# Fitting an antibody Fv to pyridoxamine 5'-phosphate oxidase

The binder covers a patch of helix, strands and loops on pyridoxamine 5'-phosphate oxidase from Actinomycetes, where small alanines lie among charged arginines and glutamates.

Target sequence: MTSDHPHPAEQDPTSALADTARAIIDANRYLALGTADRTGSPWTTPVFFAHHEYRDFLWISAPGAAHSRNIAERAEVSAVVFDSGVAPGTGQAVYMAASAAEETDLDRWLALYPGAPERGGRTFPAEQVRPPAPYRLYRARVTQHWTLCPRDPGTACAPHGLAGDHRVRVAPI

Starting Fv: VH: QVQLVQSGAEVKKPGASVKVSCKASGYTFTNYNMHWVRQAPGQGLEYMGWINPDNGNTNYAQKFQGRVTMTRDTSISTVYMEVRRLRSDDTAVYYCATPPFFLGVWGQGTLVTVSS VL: DIVMTQSPSSLSASVGDRVTITCRASQNIIVNLHWYQHEPGKAPKLLIYAVFFLKGGVTSRFSGSGSGTDFTLTISTLQPEDFATYYCLQSRGYIFTFGGGTKVDIK

The predicted pose of the binder on its target:
Amino acid sequence: MTSDHPHPAEQDPTSALADTARAIIDANRYLALGTADRTGSPWTTPVFFAHHEYRDFLWISAPGAAHSRNIAERAEVSAVVFDSGVAPGTGQAVYMAASAAEETDLDRWLALYPGAPERGGRTFPAEQVRPPAPYRLYRARVTQHWTLCPRDPGTACAPHGLAGDHRVRVAPI
Amino acid sequence: QVQLVQSGAEVKKPGASVKVSCKASGYTFTNYNMHWVRQAPGQGLEYMGWINPDNGNTNYAQKFQGRVTMTRDTSISTVYMEVRRLRSDDTAVYYCATPPFFLGVWGQGTLVTVSS
Amino acid sequence: DIVMTQSPSSLSASVGDRVTITCRASQNIIVNLHWYQHEPGKAPKLLIYAVFFLKGGVTSRFSGSGSGTDFTLTISTLQPEDFATYYCLQSRGYIFTFGGGTKVDIK
């Protein structure tokens, strides 16, 4: 049995975990995107995101940016959404594995960025996110979500009996 | 428009070498690796290797180690692929390809014919 | 080198059929799987990249699925222009590798 790894479960149906993941995603404007180059050298950068159904995440970046160059040749990425302003010991996060690439179907996807107006993001017309303009639309298709297993600090979790922080798979949100 | 334009068809004898060029335009040449793929008559697509045009580093598929050399000239946004000690089974159409979209943009292909 | 096993090597189908083509990787390639259409005398044409992304200008009759080691290309309703050879490509390894190809012929 390995600690600090996602618990392998046949099914994790709790709607409370999915509700928690949705709430964290909805409360935050940036995700931390993890990418790697052809040699496996990692790069992490924040991106202002929008999403569709918590499954497709969208951002705008220059194609010459490090993370953009990385995903042009290596599609697997990781992403985390979290609130860094919470009290120590109370943190929660949504961890995601995804396939990421530049999105060329602007008619289908561009209008979803930057999400709800109150988030304060910039809208981009289609001509500013295709050649010769300096920006592109990117999409990450999430293949798996996780969050931290709920437990009181310093106690073992009820479902797994684990006293340390560990991630649990979240059913499709 | 991202475009890759390759040099013209070549006829070679066994034992000779061939050098195919691939000129890139419409993007920053040093942003992406350049990849080479070939297809012999009646065969599938065969991946050969890649060059990083920024630093010149190369990686070749095992089959081609020792016979293939890739180089670049950044001043003219051009990659070269050379196959040495040609054999009749090196007869193929040779393609360059680049990101974005992994192998998303392809050159028109260069037929290399190796015959006695 | 990561070996890509593509099935079937050929198939016959009629216009309007639903066609599925599979690739299996010899090791976990996660989502680094792409699909190409190829006709003799032309450069290969990218259809689907990174499993889930349809290349601009490609009909939505094409779709991709899978992760890890097992991947599927689906053509929902085969059209006359879809009779071609299809290849998967993995980009997880330092060296890419193609599947052996699937020739789709008219029945």
């Amino acid at each position: 049995m390995t600690s600090d790894h996602p618990h392998p479960a046949e099914q994790d149906p709790t709607s409370a975990l999915a509700d928690t993941a949705r709430a964290i995603i909805d409360a935050n404007r940036y995700l931390a995107l993890g990418t790697a180059d052809r040699t496996g050298s990692p790069w992490t950068t924040p991106v202002f995101f929008a999403h569709h159904e918590y499954r497709d995440f969208l951002w705008i970046s220059a194609p010459g940016a490090a993370h953009s160059r990385n995903i042009a040749e290596r599609a697997e990425v990781s992403a985390v959404v979290f609130d860094s302003g919470v009290a120590p010991g109370t943190g929660q996060a949504v961890y995601m594995a995804a396939s990421a690439a530049e999105e060329t179907d602007l008619d289908r996807w561009l209008a979803l960025y930057p999400g709800a107006p109150e988030r304060g993001g910039r809208t981009f017309p289609a001509e500013q996110v295709r050649p010769p303009a300096p920006y592109r639309l990117y999409r990450a298709r999430v293949t798996q979500h996780w969050t931290l297993c709920p437990r009181d600090p310093g106690t073992a979790c009820a479902p797994h009996g684990l006293a340390g922080d560990h991630r649990v798979r979240v059913a499709p949100i | 428009q991202v475009q890759l334009v390759q040099s013209g068809a070549e006829v070679k004898k066994p034992g000779a070498s061939v050098k195919v060029s691939c000129k890139a335009s419409g993007y920053t040449f040093t942003n992406y690796n350049m990849h080479w793929v070939r297809q012999a008559p009646g065969q599938g697509l065969e991946y050969m290797g890649w060059i990083n045009p920024d630093n010149g580093n190369t990686n070749y598929a095992q089959k081609f180690q020792g016979r293939v050399t890739m180089t670049r000239d950044t001043s003219i946004s051009t990659v070269y692929m050379e196959v040495r000690r040609l054999r009749s089974d090196d007869t193929a159409v040779y393609y360059c390809a680049t990101p974005p979209f992994f192998l998303g943009v392809w050159g028109q292909g260069t037929l290399v014919t190796v015959s006695s | 080198d990561i070996v890509m096993t593509q099935s079937p090597s050929s198939l016959s189908a009629s216009v309007g059929d639903r066609v599925t083509i599979t690739c299996r990787a010899s090791q976990n390639i996660i989502v680094n799987l792409h699909w190409y259409q190829h006709e003799p005398g032309k450069a290969p044409k990218l259809l689907i990249y990174a499993v889930f992304f349809l290349k601009g200008g490609v009909t939505s009759r094409f779709s991709g699925s899978g992760s890890g080691t097992d991947f599927t290309l689906t053509i929902s309703t085969l059209q006359p222009e879809d009779f071609a050879t299809y290849y998967c490509l993995q980009s997880r390894g330092y060296i890419f590798t193609f599947g052996g190809g699937t020739k789709v012929d008219i029945k």

HC and LC mark the binder's heavy and light chains, each numbered sequentially; residues without either mark belong to the target. Every structure and outcome here is computed, and none is measured. Each variant is built on and compared with the template, the best design so far.

## The helix end and the strand face

What happens when HC P99, a CDR-H3 proline resting against E73, takes the edit HC P99F? The variant is far inferior by the score, and the template stays. No reliable pose emerges, so there are no new contacts to inspect. Perhaps the loop needs proline's rigidity, or lacks room for a phenyl ring.

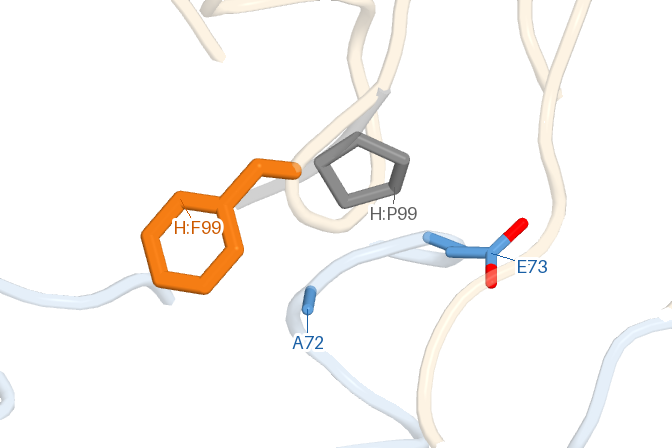
HC P99F, laid onto the earlier pose near A72 and E73, with the old side chain gray, the new one orange and target residues blue. Each close-up shows one of several predicted models, with close polar atoms joined by dashes; some don't hold up in repeat predictions, and the text doesn't count them.

In CDR-L2, LC L54 only grazes T104, so what does LC L54F do? It is predicted to improve binding and becomes the template. The backbone of LC F54 hydrogen-bonds to T104, and HC P99 gains contact with A72. Since the ring itself makes no clear target contact, it may act by settling the loop.

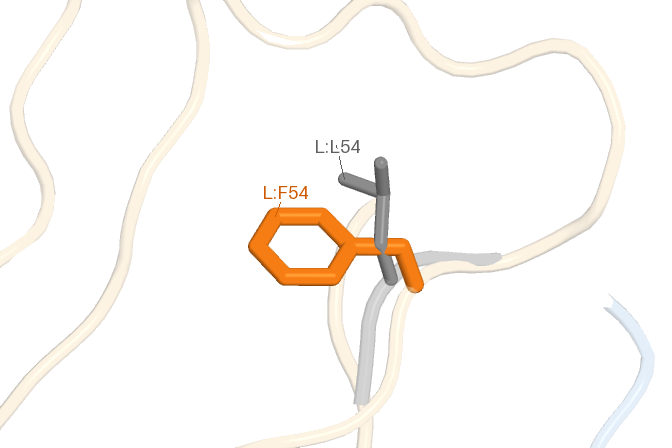
LC L54F, with no target residue close enough to draw.

LC I30 in CDR-L1 lies against E76; does its isomer, in LC I30L, behave differently? The two are about level by the score, so isoleucine stays. Leucine makes the same contact, suggesting that branching matters little here.

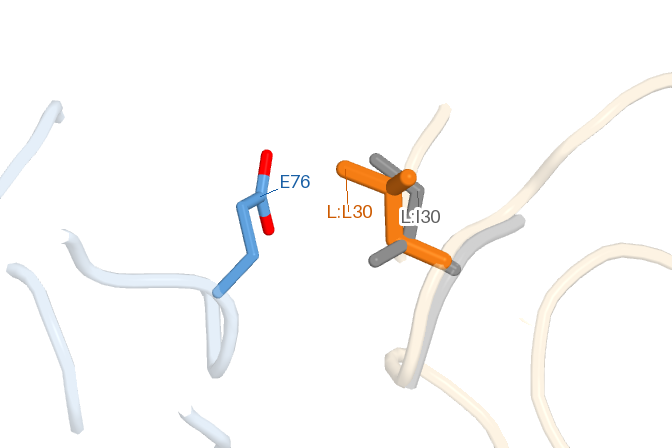
LC I30L beside E76.

LC F52 in CDR-L2 covers S99, R141 and T143, and its backbone bonds to R139. How does LC F52Y fare? Predicted binding hardly moves, and the template is unchanged. Tyrosine keeps all these contacts, though HC Y32 leaves A72. The added hydroxyl finds no evident partner.

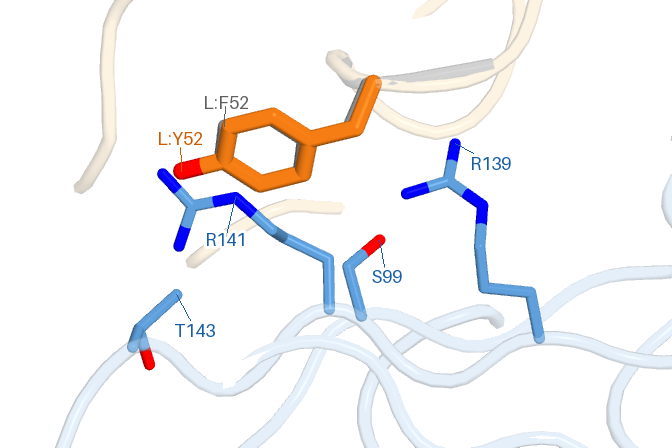
LC F52Y with S99, R139, R141 and T143.

Its neighbor LC F53 spans S99, A100, A101 and R139. What if both rings change, in LC F52L/F53W? The pair underperforms badly in silico and is dropped. LC L52 holds no stable contact, while LC W53 trades S99 for packing and a hydrogen bond with E103. HC W50 gains T39, but contacts with A72 and A75 are lost. Leucine may cover the strands too poorly, though either edit could be responsible.

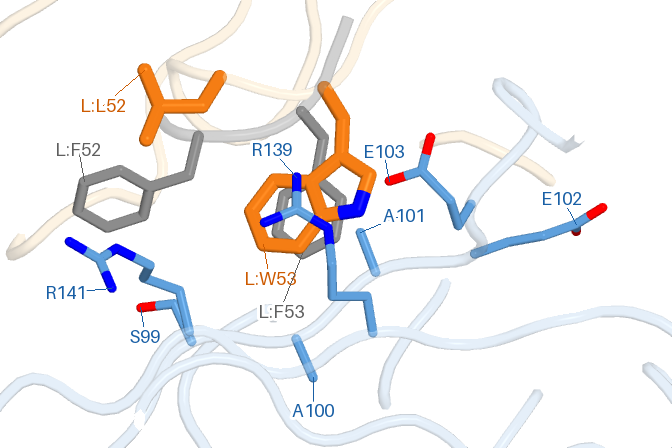
LC F52L/F53W with S99, A100 through E103, R139 and R141.

## Around R38 and the E73–E76 stretch

LC S91 in CDR-L3 bonds to R38 through its backbone. What comes of the longer side chain in LC S91Q? It is predicted to impair binding severely, so serine remains. Glutamine keeps that bond, lies against E73 and bonds to its backbone. These extra contacts do not explain the loss; crowding or the cost of burying an amide might.

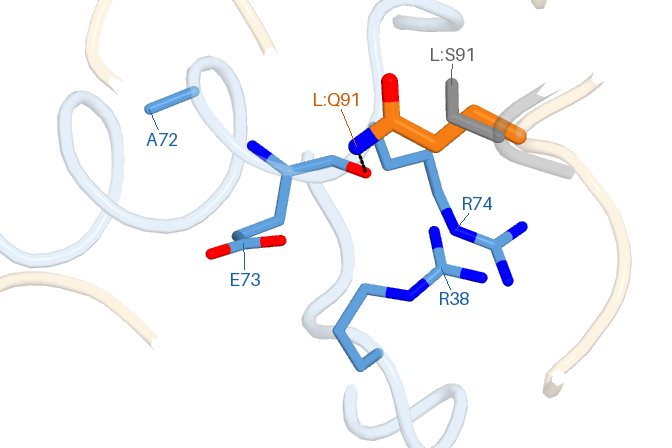
LC S91Q with R38, A72, E73 and R74.

HC N31 in CDR-H1 touches R69, while LC Y94 in CDR-L3 contacts R38 and T39 and makes a backbone bond to R38. Where does HC N31D/LC Y94V land? It is superior by the score, and both edits carry forward. HC D31 still meets R69, LC V94 only brushes its two neighbors, and HC W50 gains T39. Aspartate may suit the nearby positive charge, and valine may make room for the tryptophan, but neither edit is tested alone.

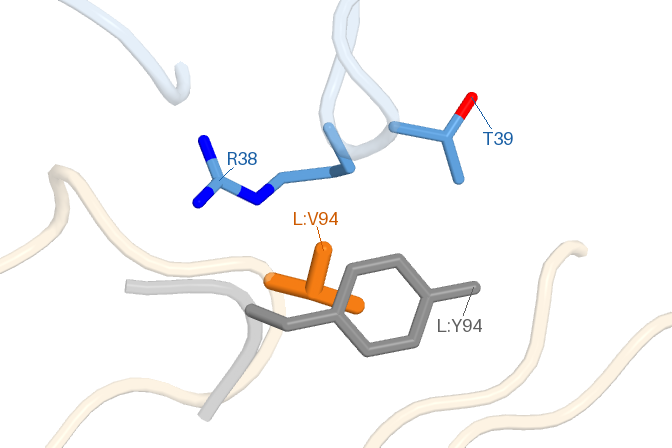
LC Y94V beside R38 and T39.

HC P99 now contacts A72 and E73, and HC P100 skims A72 and E102. What follows from HC P99Q/P100Y? The variant falls far below the template in silico and is set aside. HC Q99 scarcely reaches A72 and E73, and HC Y100 merely grazes E102 and R136. HC D31 also loses R69, and HC N33 loses its packing and hydrogen bond with E73. Removing both prolines plausibly reshapes CDR-H3 and unseats nearby CDR-H1.

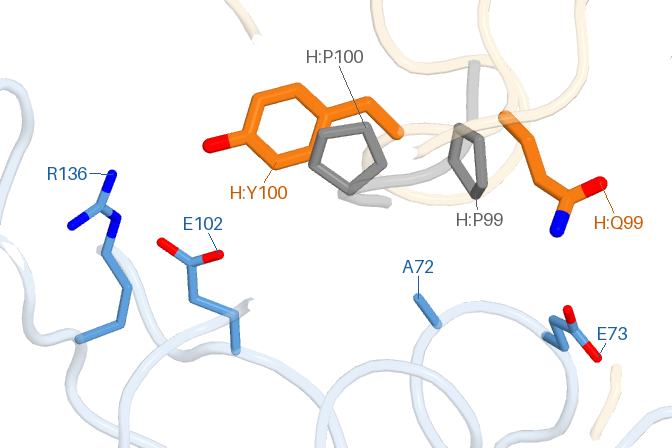
HC P99Q/P100Y with A72, E73, E102 and R136.

LC V31 in CDR-L1 sits against A75, E76 and S99. Does the bulk of LC V31F matter? The score is essentially unchanged, and valine is retained. The ring keeps S99 but exchanges A75 and E76 for A98 and T143, apparently an even trade.

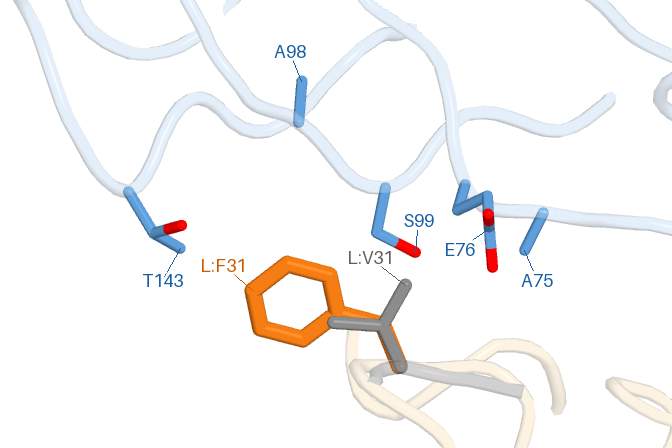
LC V31F with A75, E76, A98, S99 and T143.

LC G93 in CDR-L3 offers R38 a backbone hydrogen bond. What does a small side chain do in LC G93S? This variant underperforms in silico, and glycine stays. The bond survives, so contacts give no explanation; the loop may prefer backbone angles that glycine adopts more easily.

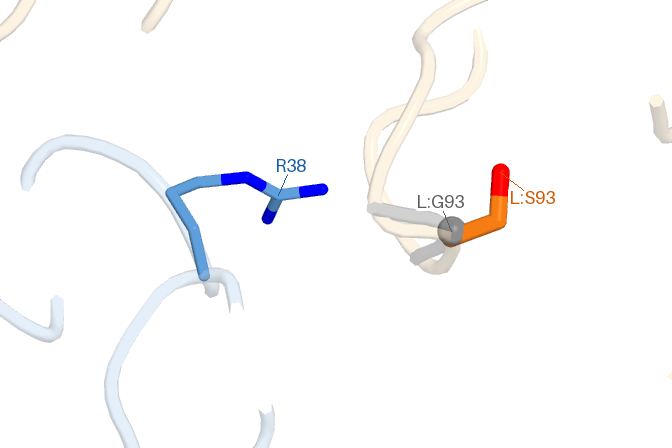
LC G93S beside R38.

HC F102 in CDR-H3 lies along A72, E73, R74 and A75, with a backbone-to-backbone bond to A72. How does the polar HC F102N compare? It is predicted to impair binding greatly and is discarded. Asparagine keeps the bond but packs only against E73. HC F101 loses T104 and LC V31 loses A75 and E76, while HC N33 and LC Y49 gain contacts. These apparently cannot replace the ring's broad nonpolar cover.

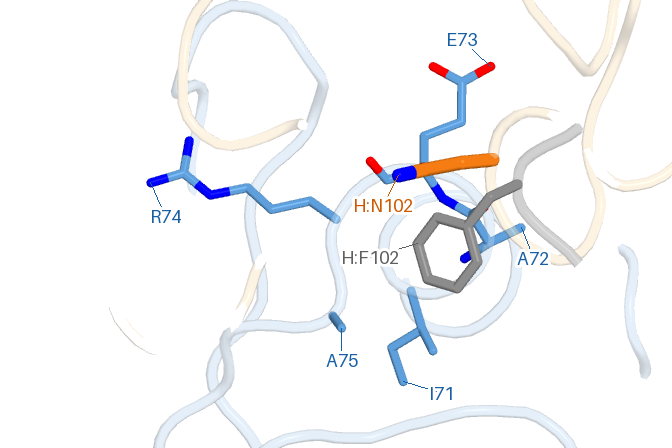
HC F102N with I71 through A75.

LC F96 in CDR-L3 leans on R38; what about LC F96Q? By the score it is inferior, leaving the template in place. Glutamine still touches R38, and HC N33 gains a backbone bond to E73. An aromatic face probably suits arginine's flat, charged group better than an amide does.

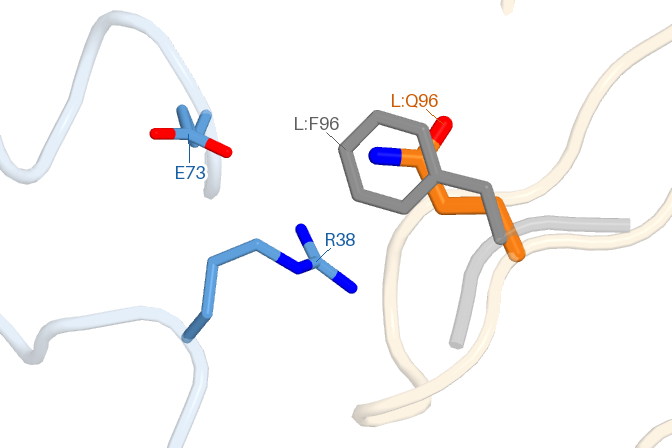
LC F96Q with R38 and E73.

## The light chain's framework and the neighboring loops

Framework residue LC Y49 rests on A101 and bonds to the backbone of E102, while LC F54 only brushes T104 in this template. What results from LC Y49R/F54L? The pair is far inferior by the score and is not kept. It yields no trustworthy pose. Earlier designs dock with LC L54, so suspicion falls on the arginine, which may fit poorly over A101, though it is never tested alone.

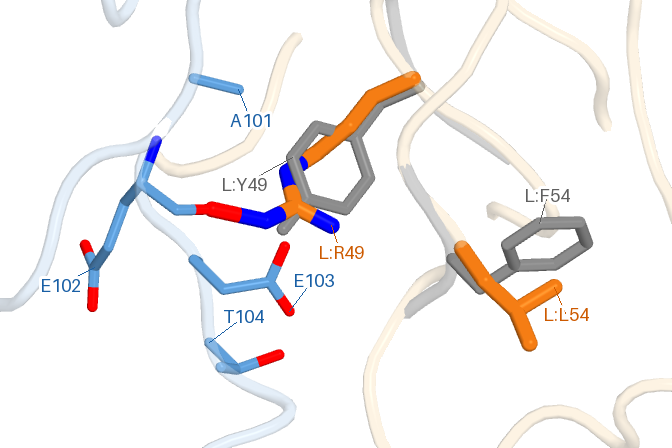
LC Y49R/F54L with A101 through T104.

LC N32 in CDR-L1 hydrogen-bonds to E76 and the backbone of A75. What does a negative charge do here, in LC N32E? The variant outperforms the template in silico and replaces it. Glutamate lies against R74 and A75 and bonds to the backbones of A75 and E76. HC F101 gains a backbone bond with A72, while LC V31 loses A75. The longer reach and nearby R74 may outweigh repulsion from E76.

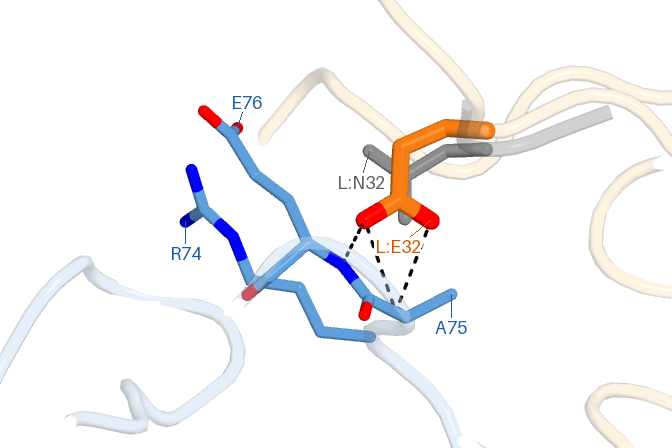
LC N32E with R74, A75 and E76.

HC P99 still touches A72 and E73, and LC F52 still covers S99, R141 and T143 while bonding to R139. How does HC P99I/LC F52G perform? It is predicted to impair binding sharply, and the template stands. No dependable pose is found. Losing the proline, the ring or both could be the cause.

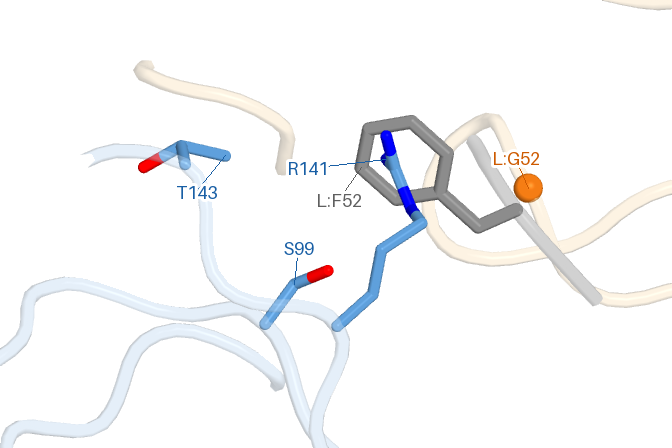
LC F52G with S99, R141 and T143.

## What this surface asks of a binder

The best design carries HC N31D and LC N32E/L54F/Y94V. It is far superior to the start by the score, with a confidently predicted interface.

Final Fv: VH: QVQLVQSGAEVKKPGASVKVSCKASGYTFTDYNMHWVRQAPGQGLEYMGWINPDNGNTNYAQKFQGRVTMTRDTSISTVYMEVRRLRSDDTAVYYCATPPFFLGVWGQGTLVTVSS VL: DIVMTQSPSSLSASVGDRVTITCRASQNIIVELHWYQHEPGKAPKLLIYAVFFFKGGVTSRFSGSGSGTDFTLTISTLQPEDFATYYCLQSRGVIFTFGGGTKVDIK

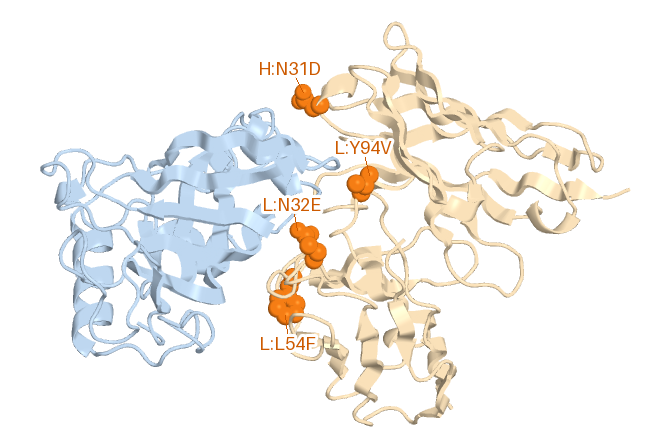
The final complex, with the target pale blue, the binder pale orange and side chains that differ from the start as orange spheres.

Along A72–E76, the predictions favor an aromatic ring at HC 102, proline at HC 99 and glutamate at LC 32, with HC N33 and HC H35 bonding to E73 and LC R92 pairing with E76. Across the strands, they favor keeping LC Y49, LC F53 and either phenylalanine or tyrosine at LC 52, although the losses there all involve paired edits. Phenylalanine is preferred to leucine at LC 54.

Near R38, they favor small LC S91 and LC G93 alongside aromatic LC F96. HC D31 and LC V94 are supported only as a pair, and LC 30 and LC 31 tolerate the hydrophobic swaps tried. The predictions argue against replacing the CDR-H3 prolines, exchanging interface rings for amides, or enlarging the small CDR-L3 residues, even when doing so adds contacts.